# Changing a Nanobody Against a YCII-Related Protein, Trial by Trial

The target is a YCII-related domain-containing protein from Mycoplasmatota.

Target sequence: MKTFIYQLKLDPRLYDNHAWTDEGKKAVECHYIRLKEDFEKGIIIHVGRTEDPTYDGFGIVVFNALSIEEAKAYMLDDPAVKGGQMTAKVFPYKQAFHQ

Starting nanobody, numbered sequentially along the chain: QVQLVESGGGLVQAGGSLRLSCAVSGRTSNLLALGWFRQAPGKEREFVAGIDLSTGSTYVADSAKGRFTISRDNAKNSVYLQMDSLKPEDTALYYCAASNLGDWFLIVKEKFYDYWGQGTQVTVSS

Co-folded model of the target and the binder:
Amino acid sequence: MKTFIYQLKLDPRLYDNHAWTDEGKKAVECHYIRLKEDFEKGIIIHVGRTEDPTYDGFGIVVFNALSIEEAKAYMLDDPAVKGGQMTAKVFPYKQAFHQ
Amino acid sequence: QVQLVESGGGLVQAGGSLRLSCAVSGRTSNLLALGWFRQAPGKEREFVAGIDLSTGSTYVADSAKGRFTISRDNAKNSVYLQMDSLKPEDTALYYCAASNLGDWFLIVKEKFYDYWGQGTQVTVSS
Repeated sequence: MKTFIYQLKLDPRLYDNHAWTDEGKKAVECHYIRLKEDFEKGIIIHVGRTEDPTYDGFGIVVFNALSIEEAKAYMLDDPAVKGGQMTAKVFPYKQAFHQ
Repeated sequence: QVQLVESGGGLVQAGGSLRLSCAVSGRTSNLLALGWFRQAPGKEREFVAGIDLSTGSTYVADSAKGRFTISRDNAKNSVYLQMDSLKPEDTALYYCAASNLGDWFLIVKEKFYDYWGQGTQVTVSS
């Protein structure tokens, strides 16, 4: 089991309130539910987001997977990534210090 | 089921102050955000201020920064909007709203609030 991180960015168009759809709202709701459930199962180590409301803001998901291929598949299955509300990149990740 | 009841609206002269209250009741254990929105006649409803219930972080719209402050009283299960230096442009129906999602990009977005109060009128005379 290895540790990975995926970084999430909100699609720039969605900073405009008028660009949101009911489908997009549902995708983001499913994204939160999936993250919470997988955290409770121990798959996810940490989920966080910057509190910067600008385009520089981002979120992170730190999680365990067997390989980079499995980690990429996990990231792409995120409902907000599949739906296009967020873009994401995945990397191998070293937890230097943690509680 | 969540119920939200706003109070504290009224008529005030420009430069004056009001404090709005929102009493929150029902099944509140899953709520992660509370927010204030407002709607002036003929305009779309807009975000005013919000609070993340898990972190206590607050967010205030640019039009209200430096003038409005959102706060929470956990003991009374209430959220407040302190409005200072009121302007005629602040005249609107003010709504309290609640969400099960508390992220900052969601806390400013009306679409992500599932529970709404009836609103309280604020009228600022020049």

The structures and the changes in binding described here are both computed by a model; none of them has been measured in an experiment.

## Trial 1: F105W/K111D

Q: Both substitutions fall in CDR3, the nanobody's long third loop. Phe105 becomes the larger aromatic Trp, and Lys111 swaps its positive charge for the negative charge of Asp. The model can't settle on one placement for the starting design, so no contacts can be given for either old residue. How does the pair fare?

A: F105W/K111D is predicted to diminish binding, so the starting design remains the best design so far. The variant has no reliable placement either, which leaves no contacts to explain the result. Because the two changes came together, neither can be singled out.

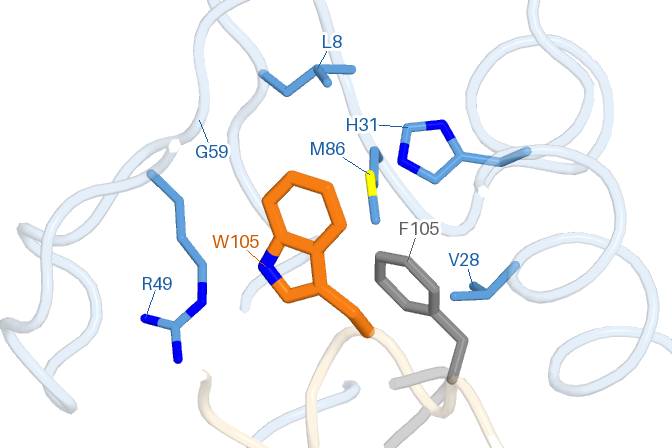
F105W with the old binder laid onto the new pose, near the target's Leu8, Val28, His31, Arg49 and Met86; the old side chain is gray, the new one orange and the target's residues blue. Throughout, dashed lines are the polar contacts of just the one model drawn; the discussion ignores those that don't recur across predictions.

## Trial 2: S57R/K111H

Q: Ser57, a small polar residue in CDR2, becomes the long, positively charged Arg. In CDR3, Lys111 becomes His, which is shorter and carries less positive charge. The contacts of the old residues are still unknown. Does this combination help?

A: The model expects weaker binding, and the starting design stays in place. Again the variant isn't placed with confidence, so the cause stays open, as does the share of each substitution.

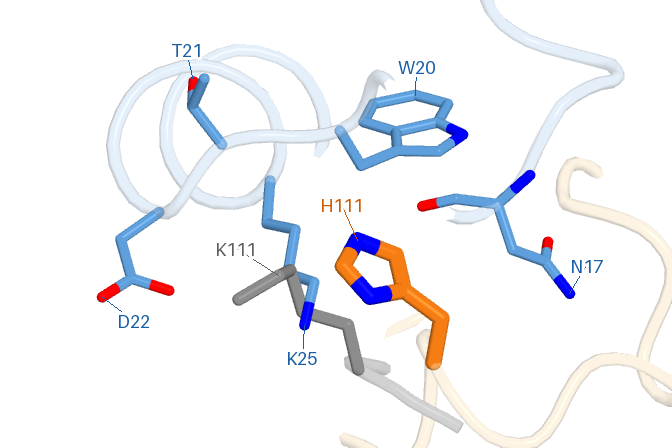
K111H beside the target's Asn17, Trp20, Thr21, Asp22 and Lys25.

## Trial 3: F105K

Q: Here Phe105 changes alone. A flat, nonpolar ring gives way to a flexible chain with a positive charge. What does that do?

A: Predicted binding diminishes, and F105K is not carried forward. With no dependable placement before or after, the contacts can't say why. All that is certain is the chemical change: the aromatic ring is gone and a charge has arrived.

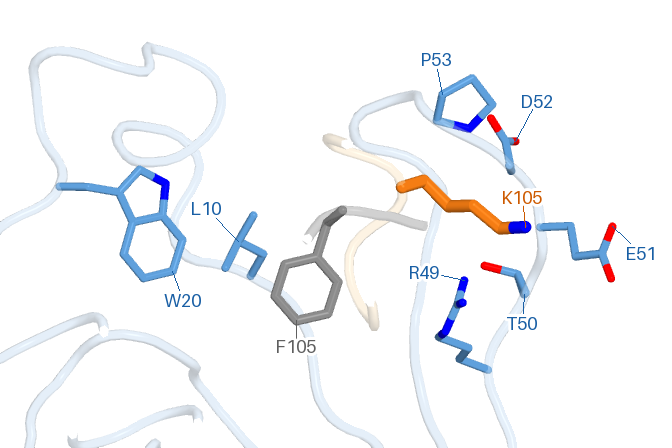
F105K near the target's Leu10, Trp20, Arg49, Asp52 and Pro53.

## Trial 4: K111R

Q: This is a conservative substitution. Lys111 becomes Arg, keeping the positive charge but gaining a larger, flatter end group. Is the difference small enough to go unnoticed?

A: Not according to the model, which predicts that K111R diminishes binding. The starting design is still the best design so far. No contacts are available to explain the loss, but keeping the charge is evidently not enough to preserve the prediction.

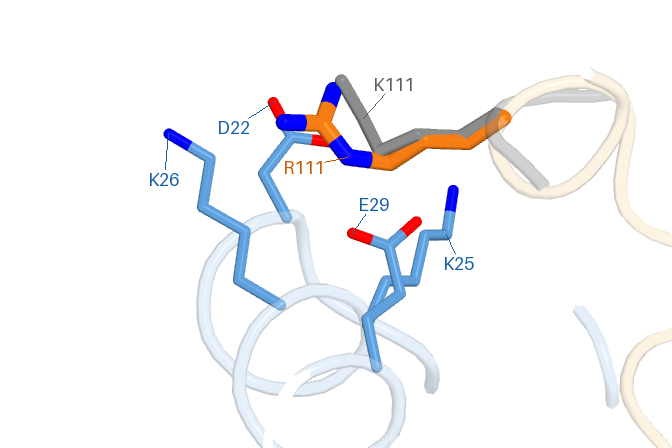
K111R with the old binder laid onto the new pose, near the target's Asp22, Lys25, Lys26 and Glu29.

## Trial 5: L106A

Q: Leu106, in the middle of CDR3, is trimmed to Ala. The residue stays nonpolar but loses most of its side chain. What it touched beforehand is unknown, as the starting design has no confident placement. What follows from the trim?

A: L106A is predicted to boost binding and becomes the new best design so far. Ala106 itself makes no lasting contact with the target, so direct contacts don't explain the gain. Perhaps the smaller side chain lets the rest of the loop settle more easily, but that is only an inference.

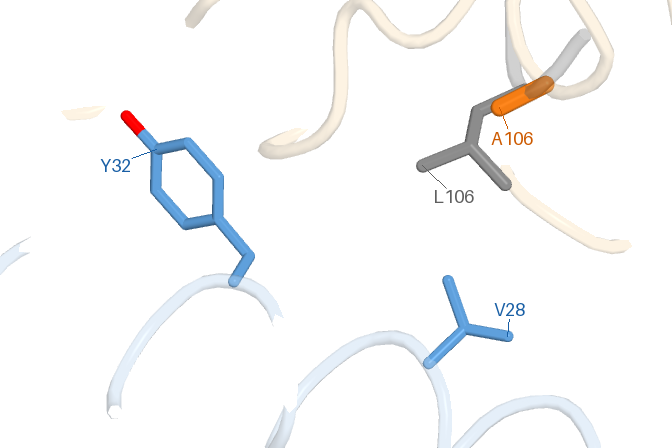
L106A near the target's Val28 and Tyr32.

## Trial 6: W104F

Q: In the best design so far, Trp104 of CDR3 hydrogen-bonds to the target's Tyr15 and lies against Arg49, Asp52, Pro53, Gly57, Phe58 and Gly59. Phe is also aromatic, but smaller and without the ring nitrogen. Can it stand in?

A: The model predicts a large drop in binding, so Trp104 is kept. With Phe there, the nanobody no longer has a trusted placement. A likely reason is that Phe offers less surface and has no polar group to replace the hydrogen bond to Tyr15.

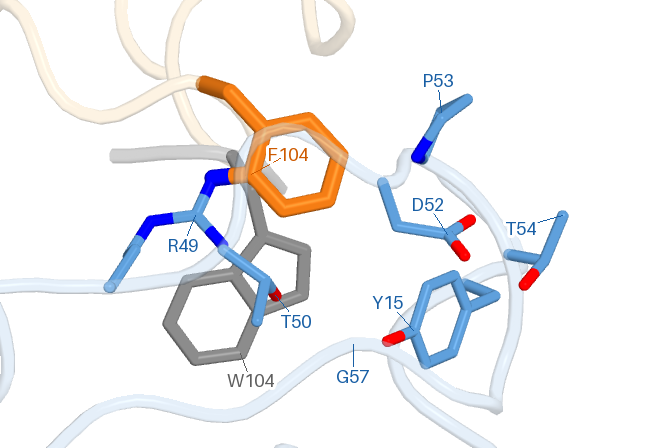
W104F beside the target's Tyr15, Arg49, Asp52, Pro53 and Gly57.

## Trial 7: D103F

Q: Next door, the negatively charged Asp103 forms a salt bridge with the target's Arg49 and rests against it. Phe would bring a large nonpolar ring instead. Is that a fair exchange?

A: Binding is predicted to diminish strongly, and D103F is dropped. The model finds no convincing placement for the variant. Phe carries no charge, so it can't form the salt bridge with Arg49, which probably contributes to the loss.

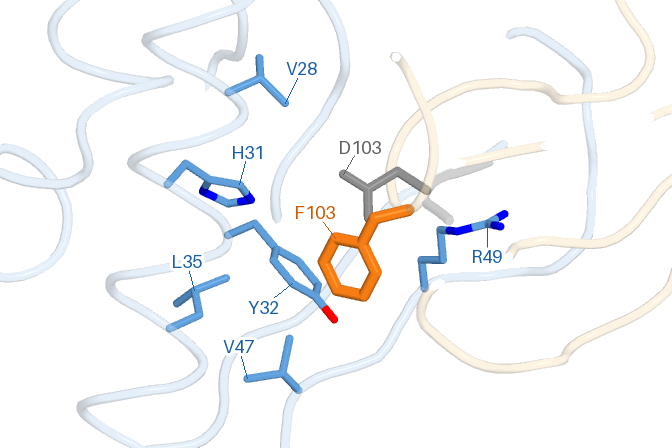
D103F near the target's Val28, His31, Tyr32 and Arg49.

## Trial 8: E110Y/K111V

Q: Two neighbors late in CDR3 change together. Glu110 has no lasting contact with the target. Lys111 lies against the target's Trp20 and Thr21, forms a salt bridge with Asp22, and hydrogen-bonds to Lys25 through its backbone. Tyr and Val would remove both charges, salt bridge included. What happens?

A: E110Y/K111V is predicted to boost binding by a large margin and becomes the best design so far. Tyr110 now meets Asn17, while Val111 sits against Asn17 and Trp20. Elsewhere, Trp104 gains contact with Leu8, Lys9 and Leu10, Asp103 lets go of Arg49, and Lys109 loses a hydrogen bond to Asn17. Uncharged side chains may suit the surface around Trp20 better, though the trial can't divide the credit between the two.

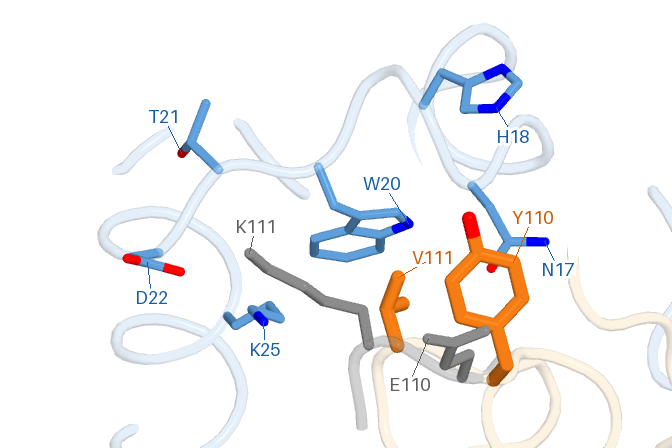
E110Y and K111V near the target's Asn17, Trp20, Asp22 and Lys25.

## Trial 9: Y59I

Q: Tyr59, in CDR2, lies against the target's Glu51 and Pro53. Ile is nonpolar too, but it has no ring and no hydroxyl group. Does the position need its Tyr?

A: The prediction is diminished binding, and Tyr59 stays. Ile59 keeps the contact with Pro53 but loses the one with Glu51. The smaller side chain probably covers less of this loop.

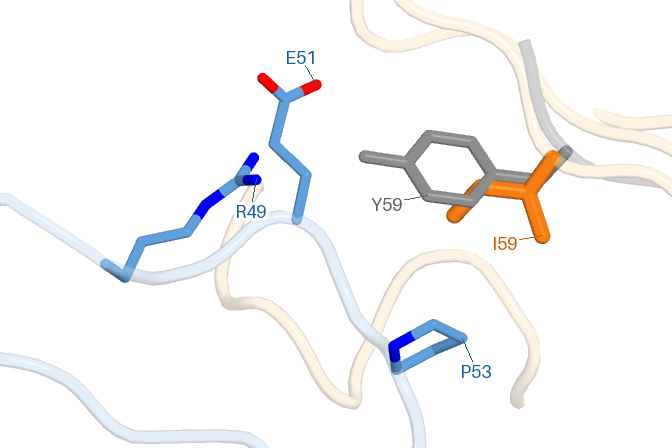
Y59I beside the target's Arg49, Glu51 and Pro53.

## Trial 10: F105W

Q: Phe105 now has a confident placement, against the target's Leu10, Trp20, Val28 and Met86, a largely nonpolar group. Trp is aromatic and bigger. Would it fill the space better?

A: Predicted binding falls sharply, so Phe105 remains. Oddly, Trp105 touches the same four residues, while Trp104 gains contact with Asp52 and Val111 gains a backbone hydrogen bond to Lys25. The listed contacts therefore don't explain the loss. The extra bulk of Trp may be a poor fit, but this is a guess.

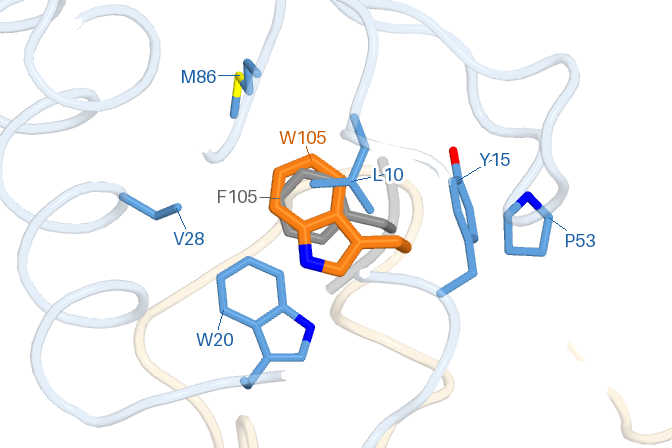
F105W near the target's Leu10, Trp20, Val28 and Met86.

## Trial 11: I107Y/F112I

Q: Ile107 has no lasting contact with the target, whereas Phe112, near the end of CDR3, lies against Trp20 and Lys25. The first gains a polar aromatic ring and the second loses its ring. What is the net effect?

A: The pair is predicted to diminish binding greatly and isn't carried forward. The variant's placement is no longer reliable. Losing the ring at 112 could matter, but this trial alone can't separate that from the change at 107.

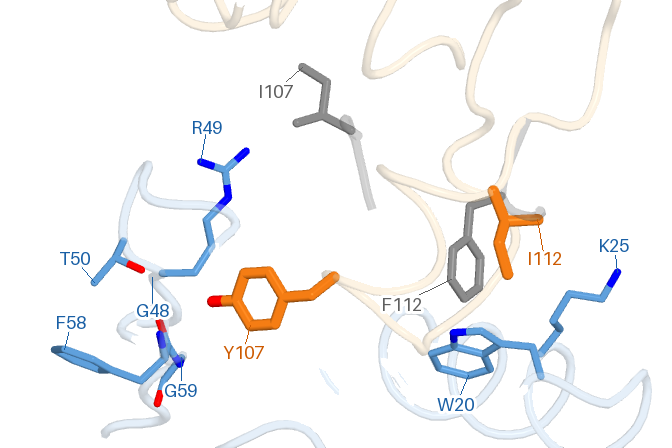
I107Y and F112I laid onto the earlier design's pose, near the target's Trp20, Lys25, Arg49, Phe58 and Gly59.

## Trial 12: D103Y

Q: In the best design so far, Asp103 hydrogen-bonds to the target's His31 instead of pairing with Arg49. Tyr can also form hydrogen bonds, but it is far larger and has no negative charge. Could it take over?

A: It seems not: the model predicts much weaker binding, and Asp103 is retained. No confident placement survives the change. The lost charge, the added bulk or both may be to blame.

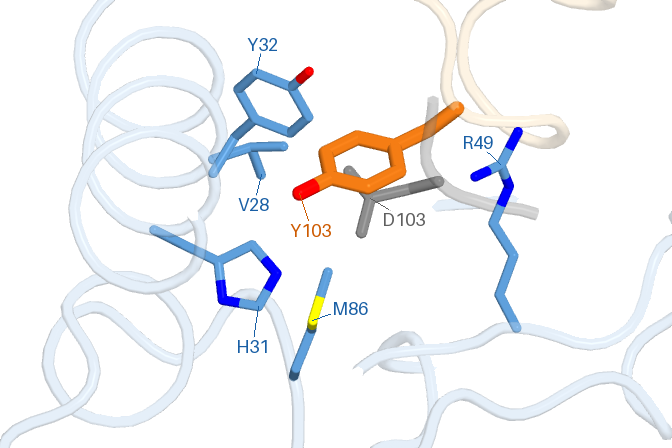
D103Y beside the target's Val28, His31, Tyr32 and Arg49.

## Trial 13: D103G

Q: The same Asp103, still hydrogen-bonded to His31, is now cut back to Gly, which has no side chain beyond a hydrogen. If bulk were the only problem, this should be harmless. Is it?

A: D103G is predicted to diminish binding by a large margin, and the best design is unchanged. Once more the placement is lost. Gly can't replace the side-chain hydrogen bond to His31, so the acid itself appears to matter, beyond any question of size.

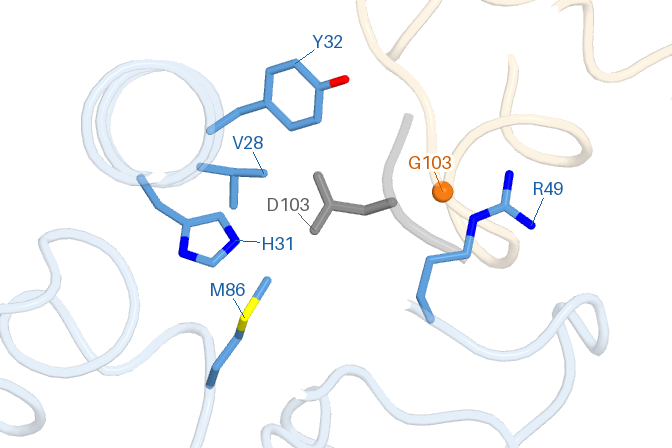
D103G laid onto the earlier design's pose, near the target's Val28, His31 and Arg49.

## Trial 14: D52G

Q: Asp52 in CDR2 forms a salt bridge with the target's Arg49. Gly removes the charge along with the side chain. How much does the design depend on it?

A: Enough for the model to predict diminished binding, so Asp52 stays. Gly52 has no lasting contact with the target. Ser57 picks up contact with Glu51, but this doesn't appear to make up for the lost salt bridge.

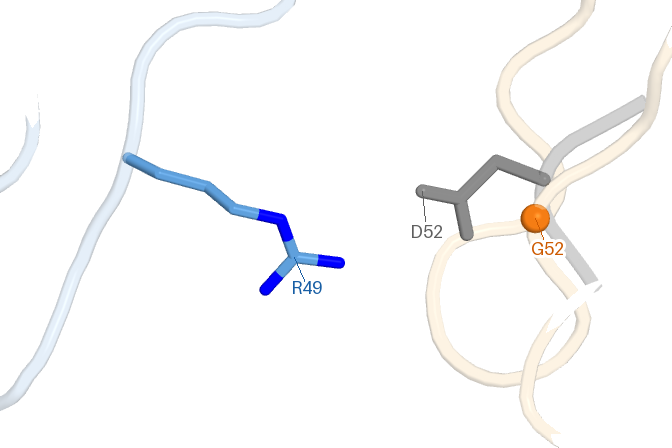
D52G beside the target's Arg49.

## Trial 15: Y59R/F105W

Q: Tyr59 lies against Glu51 and Pro53, and Phe105 against Leu10, Trp20, Val28 and Met86. Arg at 59 would place a positive charge near the acidic Glu51, while Trp returns at 105. Does the combination work?

A: Predicted binding drops strongly, and neither substitution is kept. The variant has no trustworthy placement. F105W was also predicted to be very harmful on its own in this same design, so the effect of Y59R can't be read from this result.

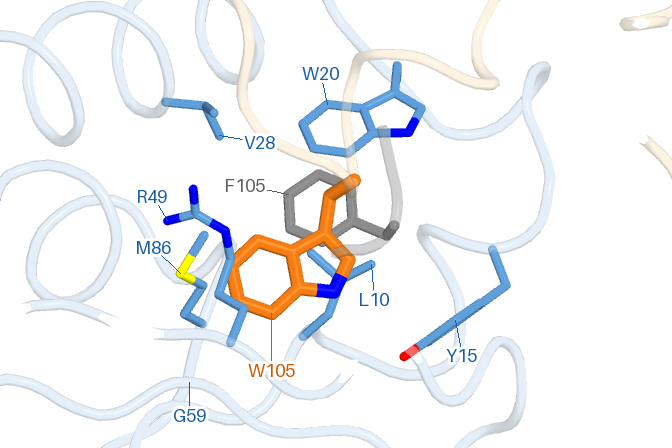
F105W near the target's Leu10, Trp20, Val28 and Met86.

## Trial 16: F112I

Q: This time Phe112 changes alone, again to Ile. The old ring lies against the target's Trp20 and Lys25. Ile is nonpolar but not aromatic. Is the ring important?

A: By the model's reckoning it is: F112I is predicted to diminish binding greatly, and Phe112 is kept. The confident placement disappears. Since Ile is also nonpolar, the likely loss is the broad, flat ring facing Trp20 and Lys25.

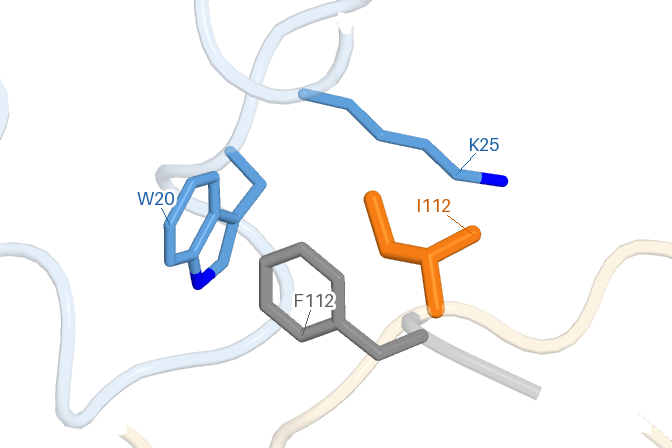
F112I beside the target's Trp20 and Lys25.

## Trial 17: K109L

Q: Lys109, in CDR3, lies against the target's Tyr15, and its side chain hydrogen-bonds to that residue's backbone. Leu would give up both the charge and the hydrogen bond for a nonpolar side chain. Is that worthwhile?

A: K109L is predicted to boost binding and becomes the best design so far. Leu109 touches Tyr15, Asn17 and Trp20. Phe105 also gains Tyr15, Tyr59 gains Thr54, and Val111 gains a backbone hydrogen bond to Asn17. The nanobody's Asp114 no longer sits near the like-charged Glu29. A nonpolar side chain probably suits the aromatic surfaces of Tyr15 and Trp20.

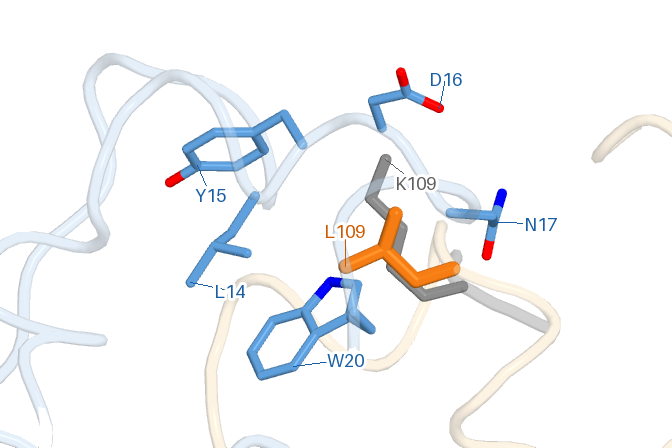
K109L near the target's Leu14, Tyr15, Asn17 and Trp20.

## Trial 18: Y59I

Q: Tyr59 now lies against Pro53 and Thr54, no longer against Glu51. Ile was tried here before, in an earlier background. Does it fare the same way in this one?

A: This time the model predicts essentially no change in binding, and with nothing gained, Tyr59 stays. Ile59 still touches Pro53 but not Thr54. That contact seems to count for little, and the effect of this substitution evidently depends on the rest of the design.

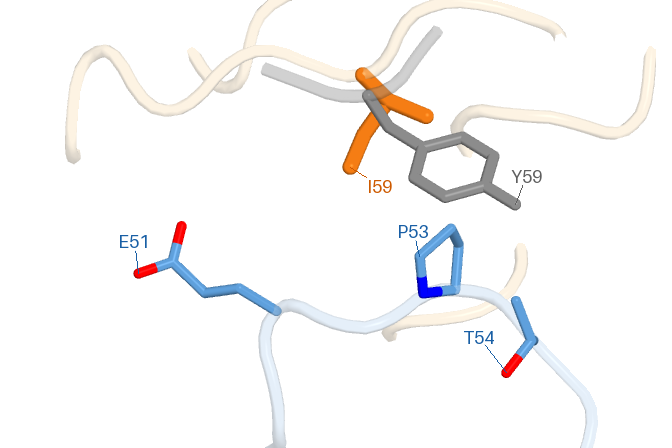
Y59I beside the target's Glu51, Pro53 and Thr54.

## The best design

The best design overall is the one reached with K109L. It carries L106A/K109L/E110Y/K111V and is predicted to bind far better than the starting nanobody, with a confident placement.

Final nanobody: QVQLVESGGGLVQAGGSLRLSCAVSGRTSNLLALGWFRQAPGKEREFVAGIDLSTGSTYVADSAKGRFTISRDNAKNSVYLQMDSLKPEDTALYYCAASNLGDWFAIVLYVFYDYWGQGTQVTVSS

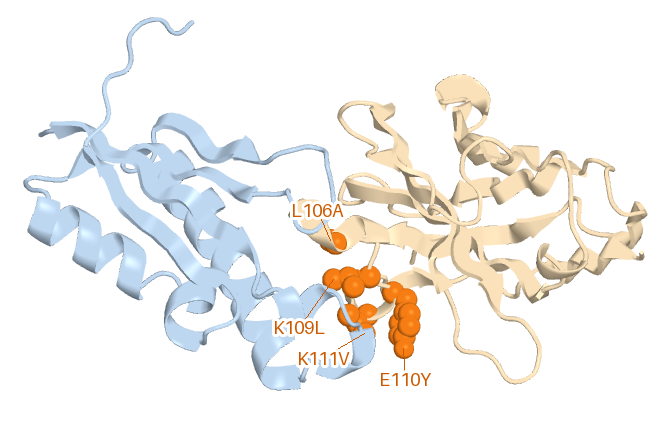
The whole final complex, with the target in pale blue, the binder in pale orange, and the side chains that differ from the start as orange spheres.

## What this target wants from a binder

The predictions favor a CDR3 that does most of the work, with aromatic and nonpolar side chains at its center. Trp104 spans the target's Leu8 to Leu10 stretch, Arg49, Pro53 and the Gly57 to Gly59 stretch, and hydrogen-bonds to Tyr15; even Phe is a poor substitute. Position 105 favors Phe, set among Leu10, Tyr15, Trp20, Val28 and Met86. Lys there was predicted to be worse, and so was Trp each time it appeared, alone or in company. Position 112 also favors Phe, against Trp20 and Lys25.

Around Tyr15, Asn17 and Trp20, uncharged side chains do well. Leu at 109 is supported by its own trial, while Tyr110 and Val111 are supported only as a pair. A small residue at 106 is favored too, though contacts don't show why.

Acids are worth keeping where they meet the target's polar and positive residues. Asp103 reaches His31 in the final design, and Phe, Tyr and Gly all fail there. Asp52 pairs with Arg49, and removing it is predicted to cost binding.

Position 59 is more forgiving in the final design, where Tyr and Ile come out about equal. Arg at 57 or 59 and Tyr at 107 were only tried alongside other changes, so their own effects remain unknown. Above all, the predictions advise against trimming or swapping Trp104, Phe105, Phe112 or Asp103.